The surface that this minibinder covered on bacterial guanylate kinase combined helical turns, short strands and the loops between them. It offered exposed hydrophobic side chains, with charged ones nearby.

The target sequence was: MGSWRQSASPRTGGCAASARSRRRPSSPPSHDRPLGRLIVVSGPSGAGKSSVVEGLAKLLPFHFSVSMTTREARPGEVEGVDYRFVDRRRFQEAVAAGDLVEWAEYGGNLYGTPWDEVTGPRHRGQDVLLDIELVGARNVKHAYPEAIMIFIAPPDLAELERRLRARGDTSDADIARRLEVARLQMAEAPGLFEHLVVNDDLGAAVGQVAGILGVVPDPGGPS

The starting binder, 63 residues long, was: MSEKYKDLLSEENFKIWLKVMKKYKEKNGNLEFLIKVMRILFKSDGIPEEEFEKYLKELLKEV

The predicted pose of the binder on its target:
Amino acid sequence: MGSWRQSASPRTGGCAASARSRRRPSSPPSHDRPLGRLIVVSGPSGAGKSSVVEGLAKLLPFHFSVSMTTREARPGEVEGVDYRFVDRRRFQEAVAAGDLVEWAEYGGNLYGTPWDEVTGPRHRGQDVLLDIELVGARNVKHAYPEAIMIFIAPPDLAELERRLRARGDTSDADIARRLEVARLQMAEAPGLFEHLVVNDDLGAAVGQVAGILGVVPDPGGPS
Amino acid sequence: MSEKYKDLLSEENFKIWLKVMKKYKEKNGNLEFLIKVMRILFKSDGIPEEEFEKYLKELLKEV
């Protein structure tokens, strides 16, 4: 769960240039079933991406990627389900080969999203949702121009600050740093993302994303 | 109105925003997304919505 899920960007954002080695054409598969869609959700830490993704999961079945990590498995964790557990040498080989969408270090361990967690499920007709940082989003858009690119933003930075403080695990200095990163991310987003969703009301934000994806929310929900 | 935000509405910053808007228009033609982001950032800087709308209107004349 570490900082790579909470940090703005991987520190080694050089992955973009090498991400293309096994990409299939963006056109539909010729004679099998249609490719699953590729959906990228990004946004500042604390904007509510996880909550929006949770809400979407109730409306659409999609595949979440299994991360690669150099951390040792904890009791009860399952290879290929919780993580792909590799040693540092294997991880660095994956980075050098361009096999990762993005990656970061947290607590002395490396974490990354493998490209074959995108390509495999898509070839099976599964929609893939990536909850990633802007470096990864750039890599995905470059490799797959057809990706649906959604940026989740707070209504303003004062609200983002309130949300980060409410989590109770972030120092004042870290909050200030995250707010600065968030400002930079929002400034960069229009050059990369097609859709902006402001998460002021969670239900409305989920509905807006569902609409982008062509899904009508359950009409039996609250009015 | 708060005087704090007046420095942010300077002629220099206007020219910066104009360059940014022109560049994004050239790249993808989707100024609507950029304008939504600008609204969030201006609100975060304490700029009232009506002041943002006036400022945006002037920018759009130049884009």

Every structure and every effect on binding described here came from computation, with nothing measured in an experiment.

At the outset, the binder's third helix made most of the contacts, covering target M186, P190 and L196 and forming salt bridges with target D156 and R183. Each step edited the best binder so far, which we will call the reference.

The first step was F33→P + I40→Y + D45→L, all in helix 3. F33 had nestled among target A189, P190 and F193 through L196, I40 had rested on target M186, and D45 had paired with target R183. The combination was predicted to destabilize the complex severely. No reliable binding arrangement emerged, and the blame could not be assigned to any single edit.

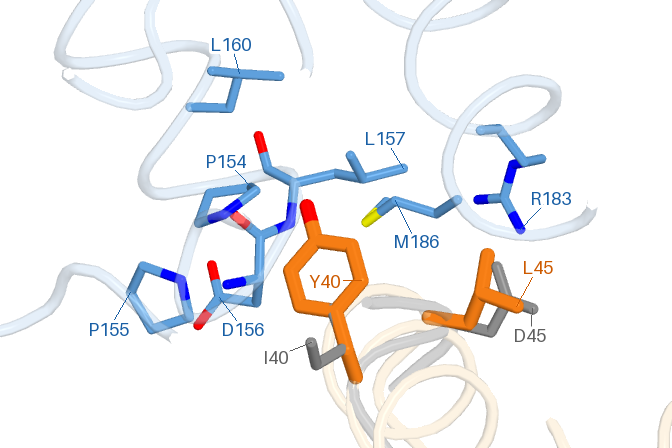
I40→Y and D45→L are overlaid on the earlier pose near target P155, R183 and M186, with old side chains gray, new ones orange and target residues blue. Throughout, dashed lines are the polar contacts of just the one model drawn; the text follows the consensus of the predictions, so the two can differ.

Next, I40→V shortened the side chain resting on target M186. This variant was expected to be a weaker binder, and its position on the target became uncertain. Isoleucine's extra carbon may have been needed to fill that hydrophobic space.

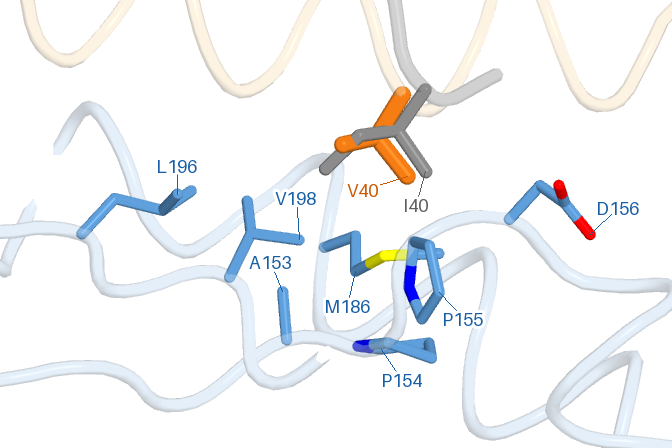
I40→V is shown with target P155, M186 and V198.

K36→Q removed the charge from a helix 3 residue lying against target L196. Predicted stability stayed about the same, and the reference was retained. Glutamine still lay against that leucine, while binder L41 picked up target R183. A long polar side chain apparently served here, charged or otherwise.

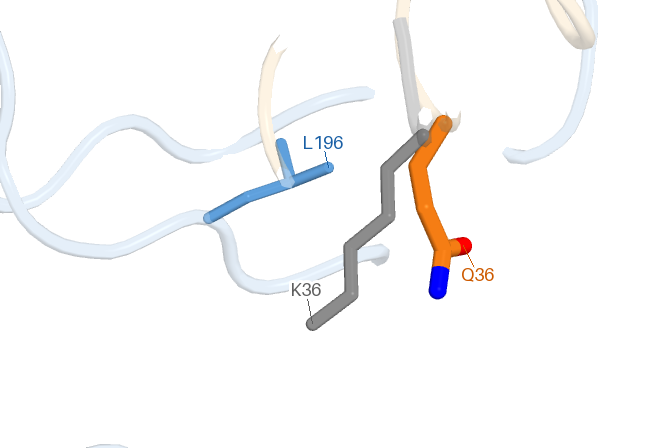
K36→Q appears beside target L196.

With F33→Y, a hydroxyl was added to the ring lodged between target P190 and L196. The edit was predicted to destabilize the complex, and left no well-defined fit. The polar group may have been costly to bury there.

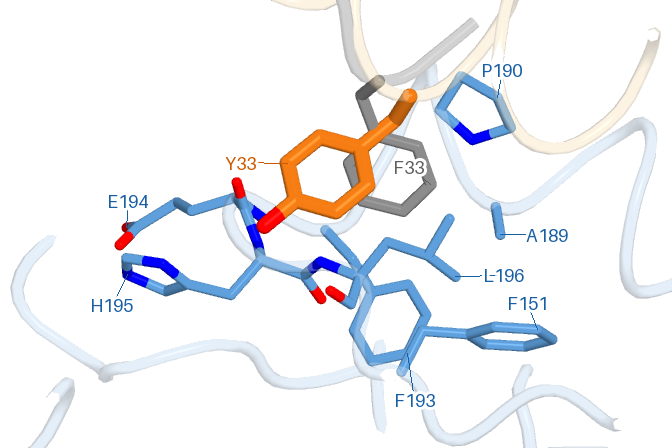
F33→Y is superimposed on the earlier pose, among target P190, F193 and L196.

N30→S altered the loop before helix 3, where asparagine only grazed target E194. The result was expected to be a stronger binder and became the reference. Serine made no lasting target contact, so the contacts did not explain the gain.

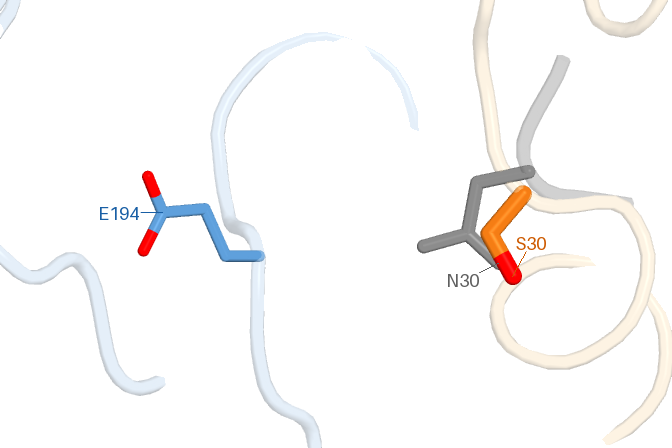
N30→S is drawn near target E194.

With serine in place, K36→L swapped the lysine on target L196 for a branched hydrophobic residue. A much weaker binder was predicted, with no dependable placement. Since glutamine had been tolerated, the position probably needed flexibility or a polar tip, despite its hydrophobic partner.

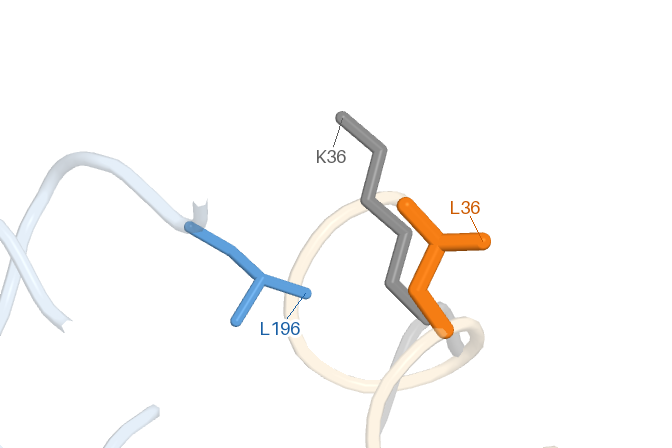
K36→L is shown next to target L196.

V20→A trimmed a helix 2 residue that had no persistent contact with the target. It was predicted to destabilize the complex greatly, and the binder could not be placed with confidence. Valine may have supported the packing between the binder's own helices.

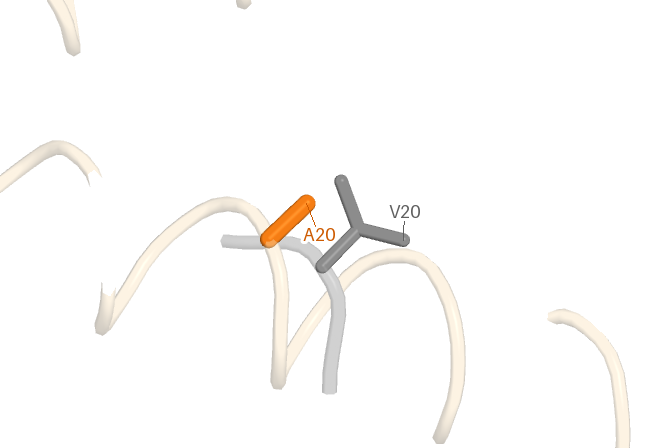
V20→A is shown with no target residue near enough to draw.

Then came K43→L + S44→H + D45→E, at the far end of helix 3. K43 and D45 had formed salt bridges with target D156 and R183, respectively, and S44 had hydrogen-bonded to the backbone of target L157. This variant was expected to be a far weaker binder. It had no convincing arrangement, plausibly because several polar contacts were disturbed at once.

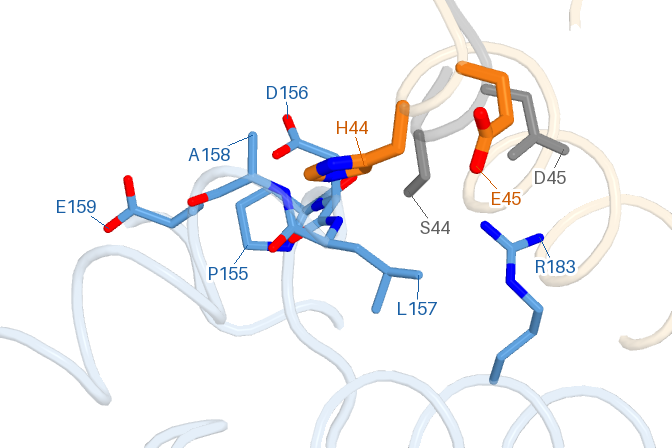
S44→H and D45→E are laid onto the earlier pose beside target D156, L157 and R183.

F33→I put a branched aliphatic side chain in place of the ring that spanned target A189, P190 and F193 through L196. The prediction was a weaker binder. It sat differently, with I33 touching only target L196, which suggested that isoleucine could not hold the ring's seat.

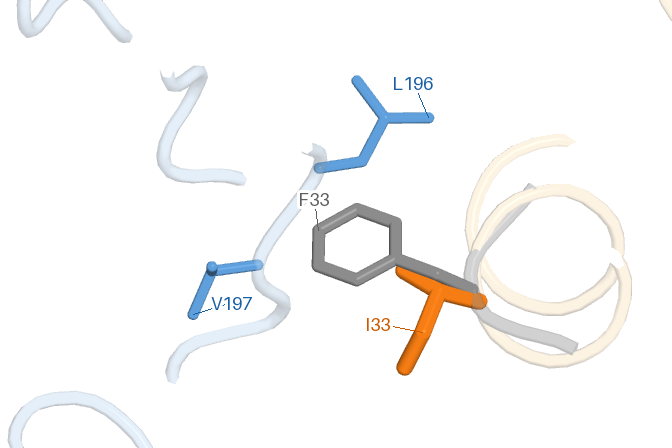
F33→I appears with target L196 and V197, the old binder superimposed on the new pose.

The next step combined L8→I + F14→Y + Y24→F. L8 in helix 1 and F14 in helix 2 had no regular target partners, whereas Y24, also in helix 2, touched target P190 and G191 and hydrogen-bonded to the proline's backbone. Together the edits were predicted to stabilize the complex, and all were carried forward. The binder shifted, bringing its E12 and I16 against target R183 and its N13 into a hydrogen bond with that arginine. F24 now only brushed target P190, binder L34 and V37 left that proline, and V37 also left target M186. I8 and Y14 still lacked steady contacts, so the benefit seemed indirect, coming from a greater role for helix 2.

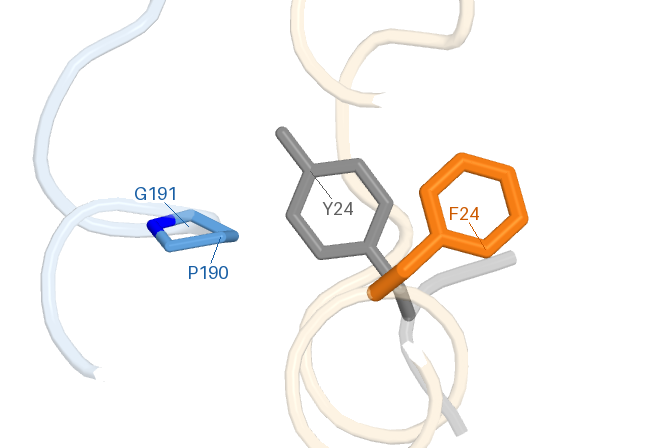
Y24→F is shown with target P190 and G191.

In E12→D + F33→L + V37→M, the old glutamate had leaned on target R183, the phenylalanine had occupied its patch, now including target F151, and the valine had skimmed target L196. These edits were predicted to destabilize the complex. M37 reached target M186 and binder I40 gained target V198, but D12 scarcely reached the arginine, L33 lost target F151 and A189, and binder V20 lost target A187. The shorter side chains may have cost more than methionine added, though the effects were not separated.

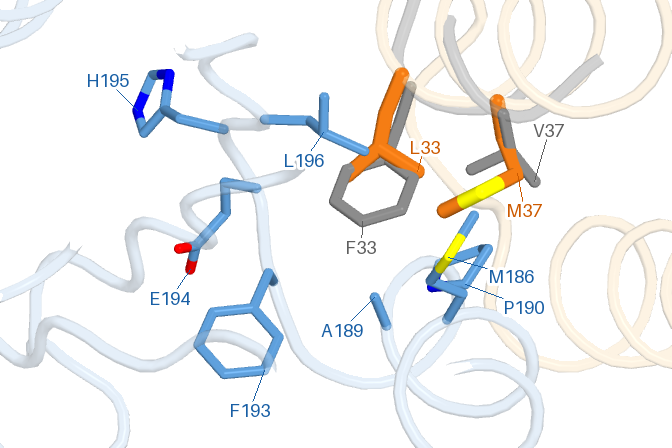
F33→L and V37→M are drawn among target M186, P190, F193 and L196.

F24→Y restored the hydroxyl on the ring that lightly touched target P190. Expected binding was essentially unchanged, so the reference kept phenylalanine. Tyrosine found no stable target contact. This reversal suggested that the earlier gain owed more to L8→I, F14→Y or both.

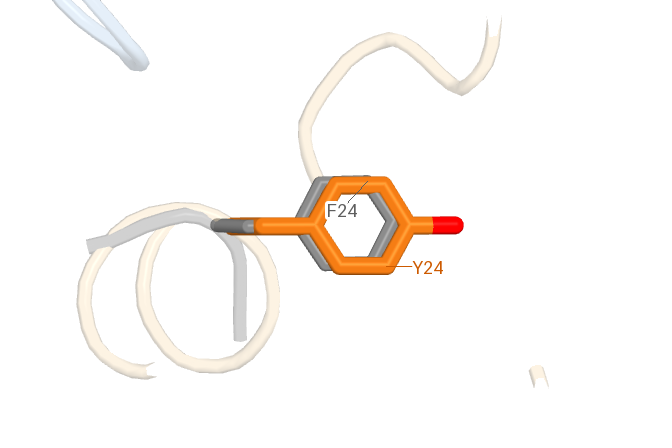
F24→Y is shown without target residues, none being close enough.

F33→P was then tried alone, removing the ring from target F151, A189, P190, F193, H195 and L196. The variant was expected to be a stronger binder and took over as the reference. Proline sat against target P190 and E194 through L196, while binder S30 gained contact with target E194 and a backbone-to-backbone hydrogen bond with target P190. In helix 2, K19 moved from target A187 to L184, I16 lost target A187, and K23 lost target P190.

Proline often suits the start of a helix, and its compact ring may have let the preceding loop approach the target, a benefit not evident with tyrosine, isoleucine or leucine. The same edit had been part of the unfavorable first step, but with two companions and before the binder shifted.

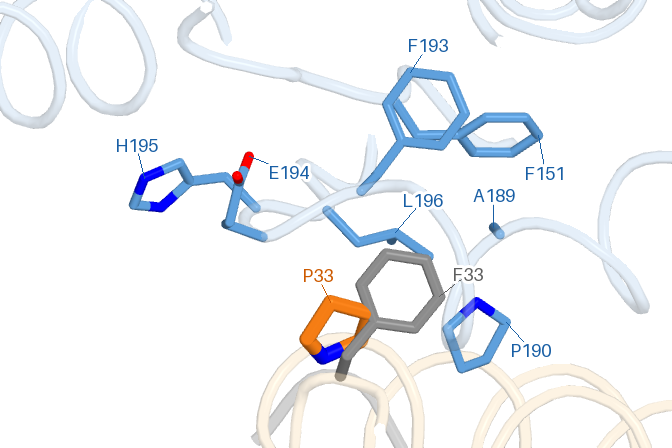
F33→P is shown amid target F151, P190, E194, H195 and L196.

G29→N added a side chain to a loop glycine in faint contact with target P190 and G191. A large destabilization of the complex was predicted. Asparagine kept those faint contacts, but binder S30 lost its backbone hydrogen bond and its hold on target E194, and P33 lost target H195. The loop probably relied on a conformation that glycine adopted more easily.

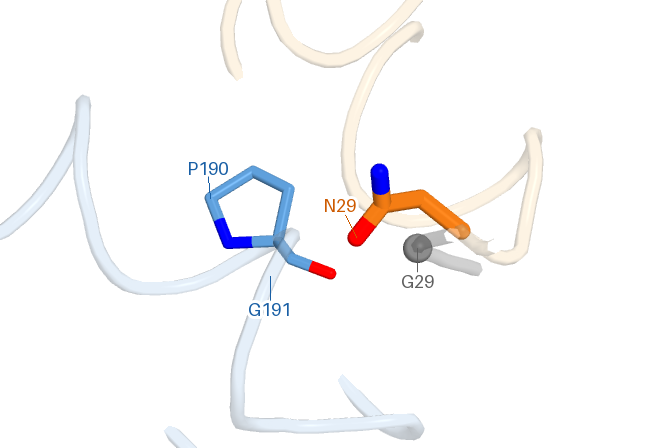
G29→N appears near target P190 and G191.

L41→R introduced a charge at a helix 3 position with no consistent target partner. This design was expected to be a much weaker binder, and no trustworthy fit was found. Leucine may have been part of the binder's hydrophobic core, where arginine would be hard to accommodate.

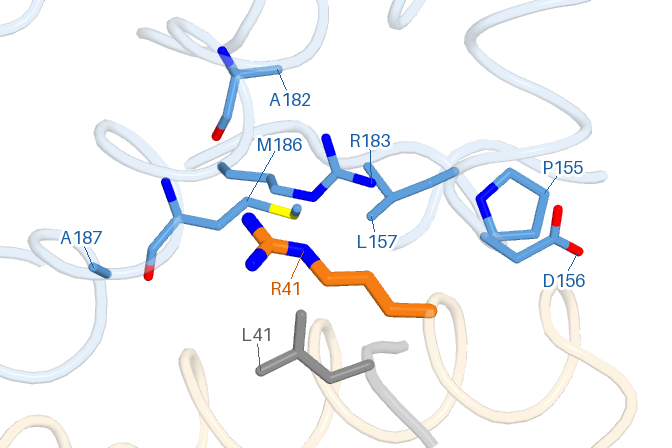
L41→R is overlaid on the earlier pose near target L157, R183 and M186.

S30→D + E32→K + L34→F changed the junction of the loop and helix 3. S30 had bonded to the backbone of target P190 and touched target E194, E32 had grazed target E194 through L196, and L34 had rested on target P190. The set was predicted to destabilize the complex. F34 kept the proline contact, but D30 lost the hydrogen bond and K32 had no regular partner. Helix 2 rearranged against target L184 and A187, losing the salt bridge from E12 to target R183 and the contact from K23 to target E188. Repulsion between D30 and target E194 may have contributed, although that edit was never tested alone.

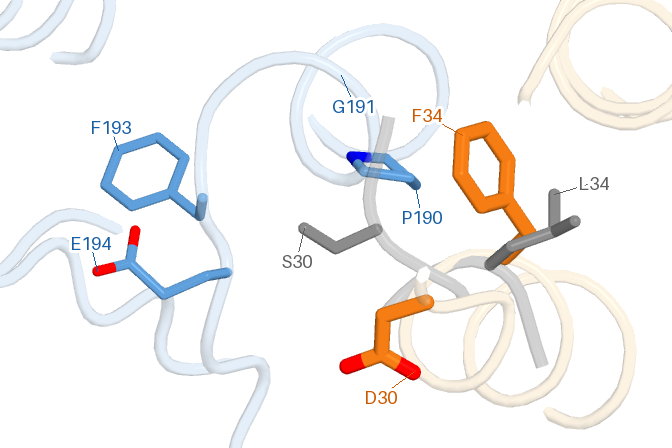
S30→D and L34→F are shown with target P190, G191, F193 and E194.

The best design overall carried L8→I + F14→Y + Y24→F + N30→S + F33→P, and was expected to be a far stronger binder than the starting one.

Its sequence was: MSEKYKDILSEENYKIWLKVMKKFKEKNGSLEPLIKVMRILFKSDGIPEEEFEKYLKELLKEV

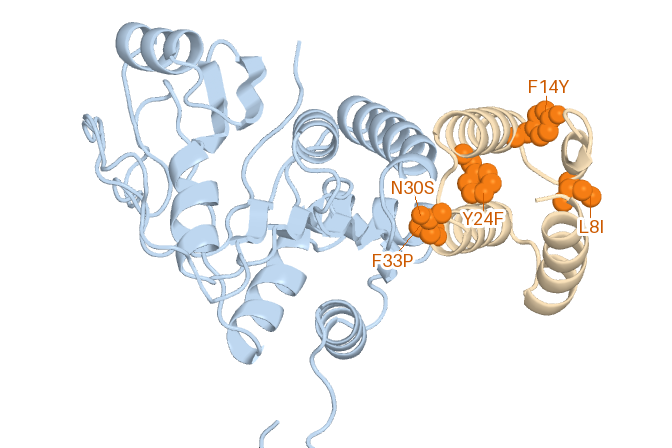
The whole final complex is shown with the target pale blue, the binder pale orange and side chains that differ from the start as orange spheres.

So what did this target want? The predictions favored two helices sharing the interface. On helix 3, that meant hydrophobic L34, V37 and I40 across target P190, M186 and P155, a long polar residue at 36 against target L196, positive K43 opposite target D156, and small, polar S44 at the backbone of target L157. On helix 2, acidic E12, polar N13 and hydrophobic I16 gathered around target R183, V20 covered target A187, and K23 paired with target E188. Either phenylalanine or tyrosine served at 24.

Where the helices joined, the predictions favored G29, S30 and, in the shifted arrangement, P33, with the loop backbone bonded to target P190. They disfavored trimming the binder's V20 or I40, and placing asparagine at 29, tyrosine or isoleucine at 33, leucine at 36 or arginine at 41. They also argued against replacing the polar end of helix 3 wholesale, or assuming that a residue without target contacts was free to change.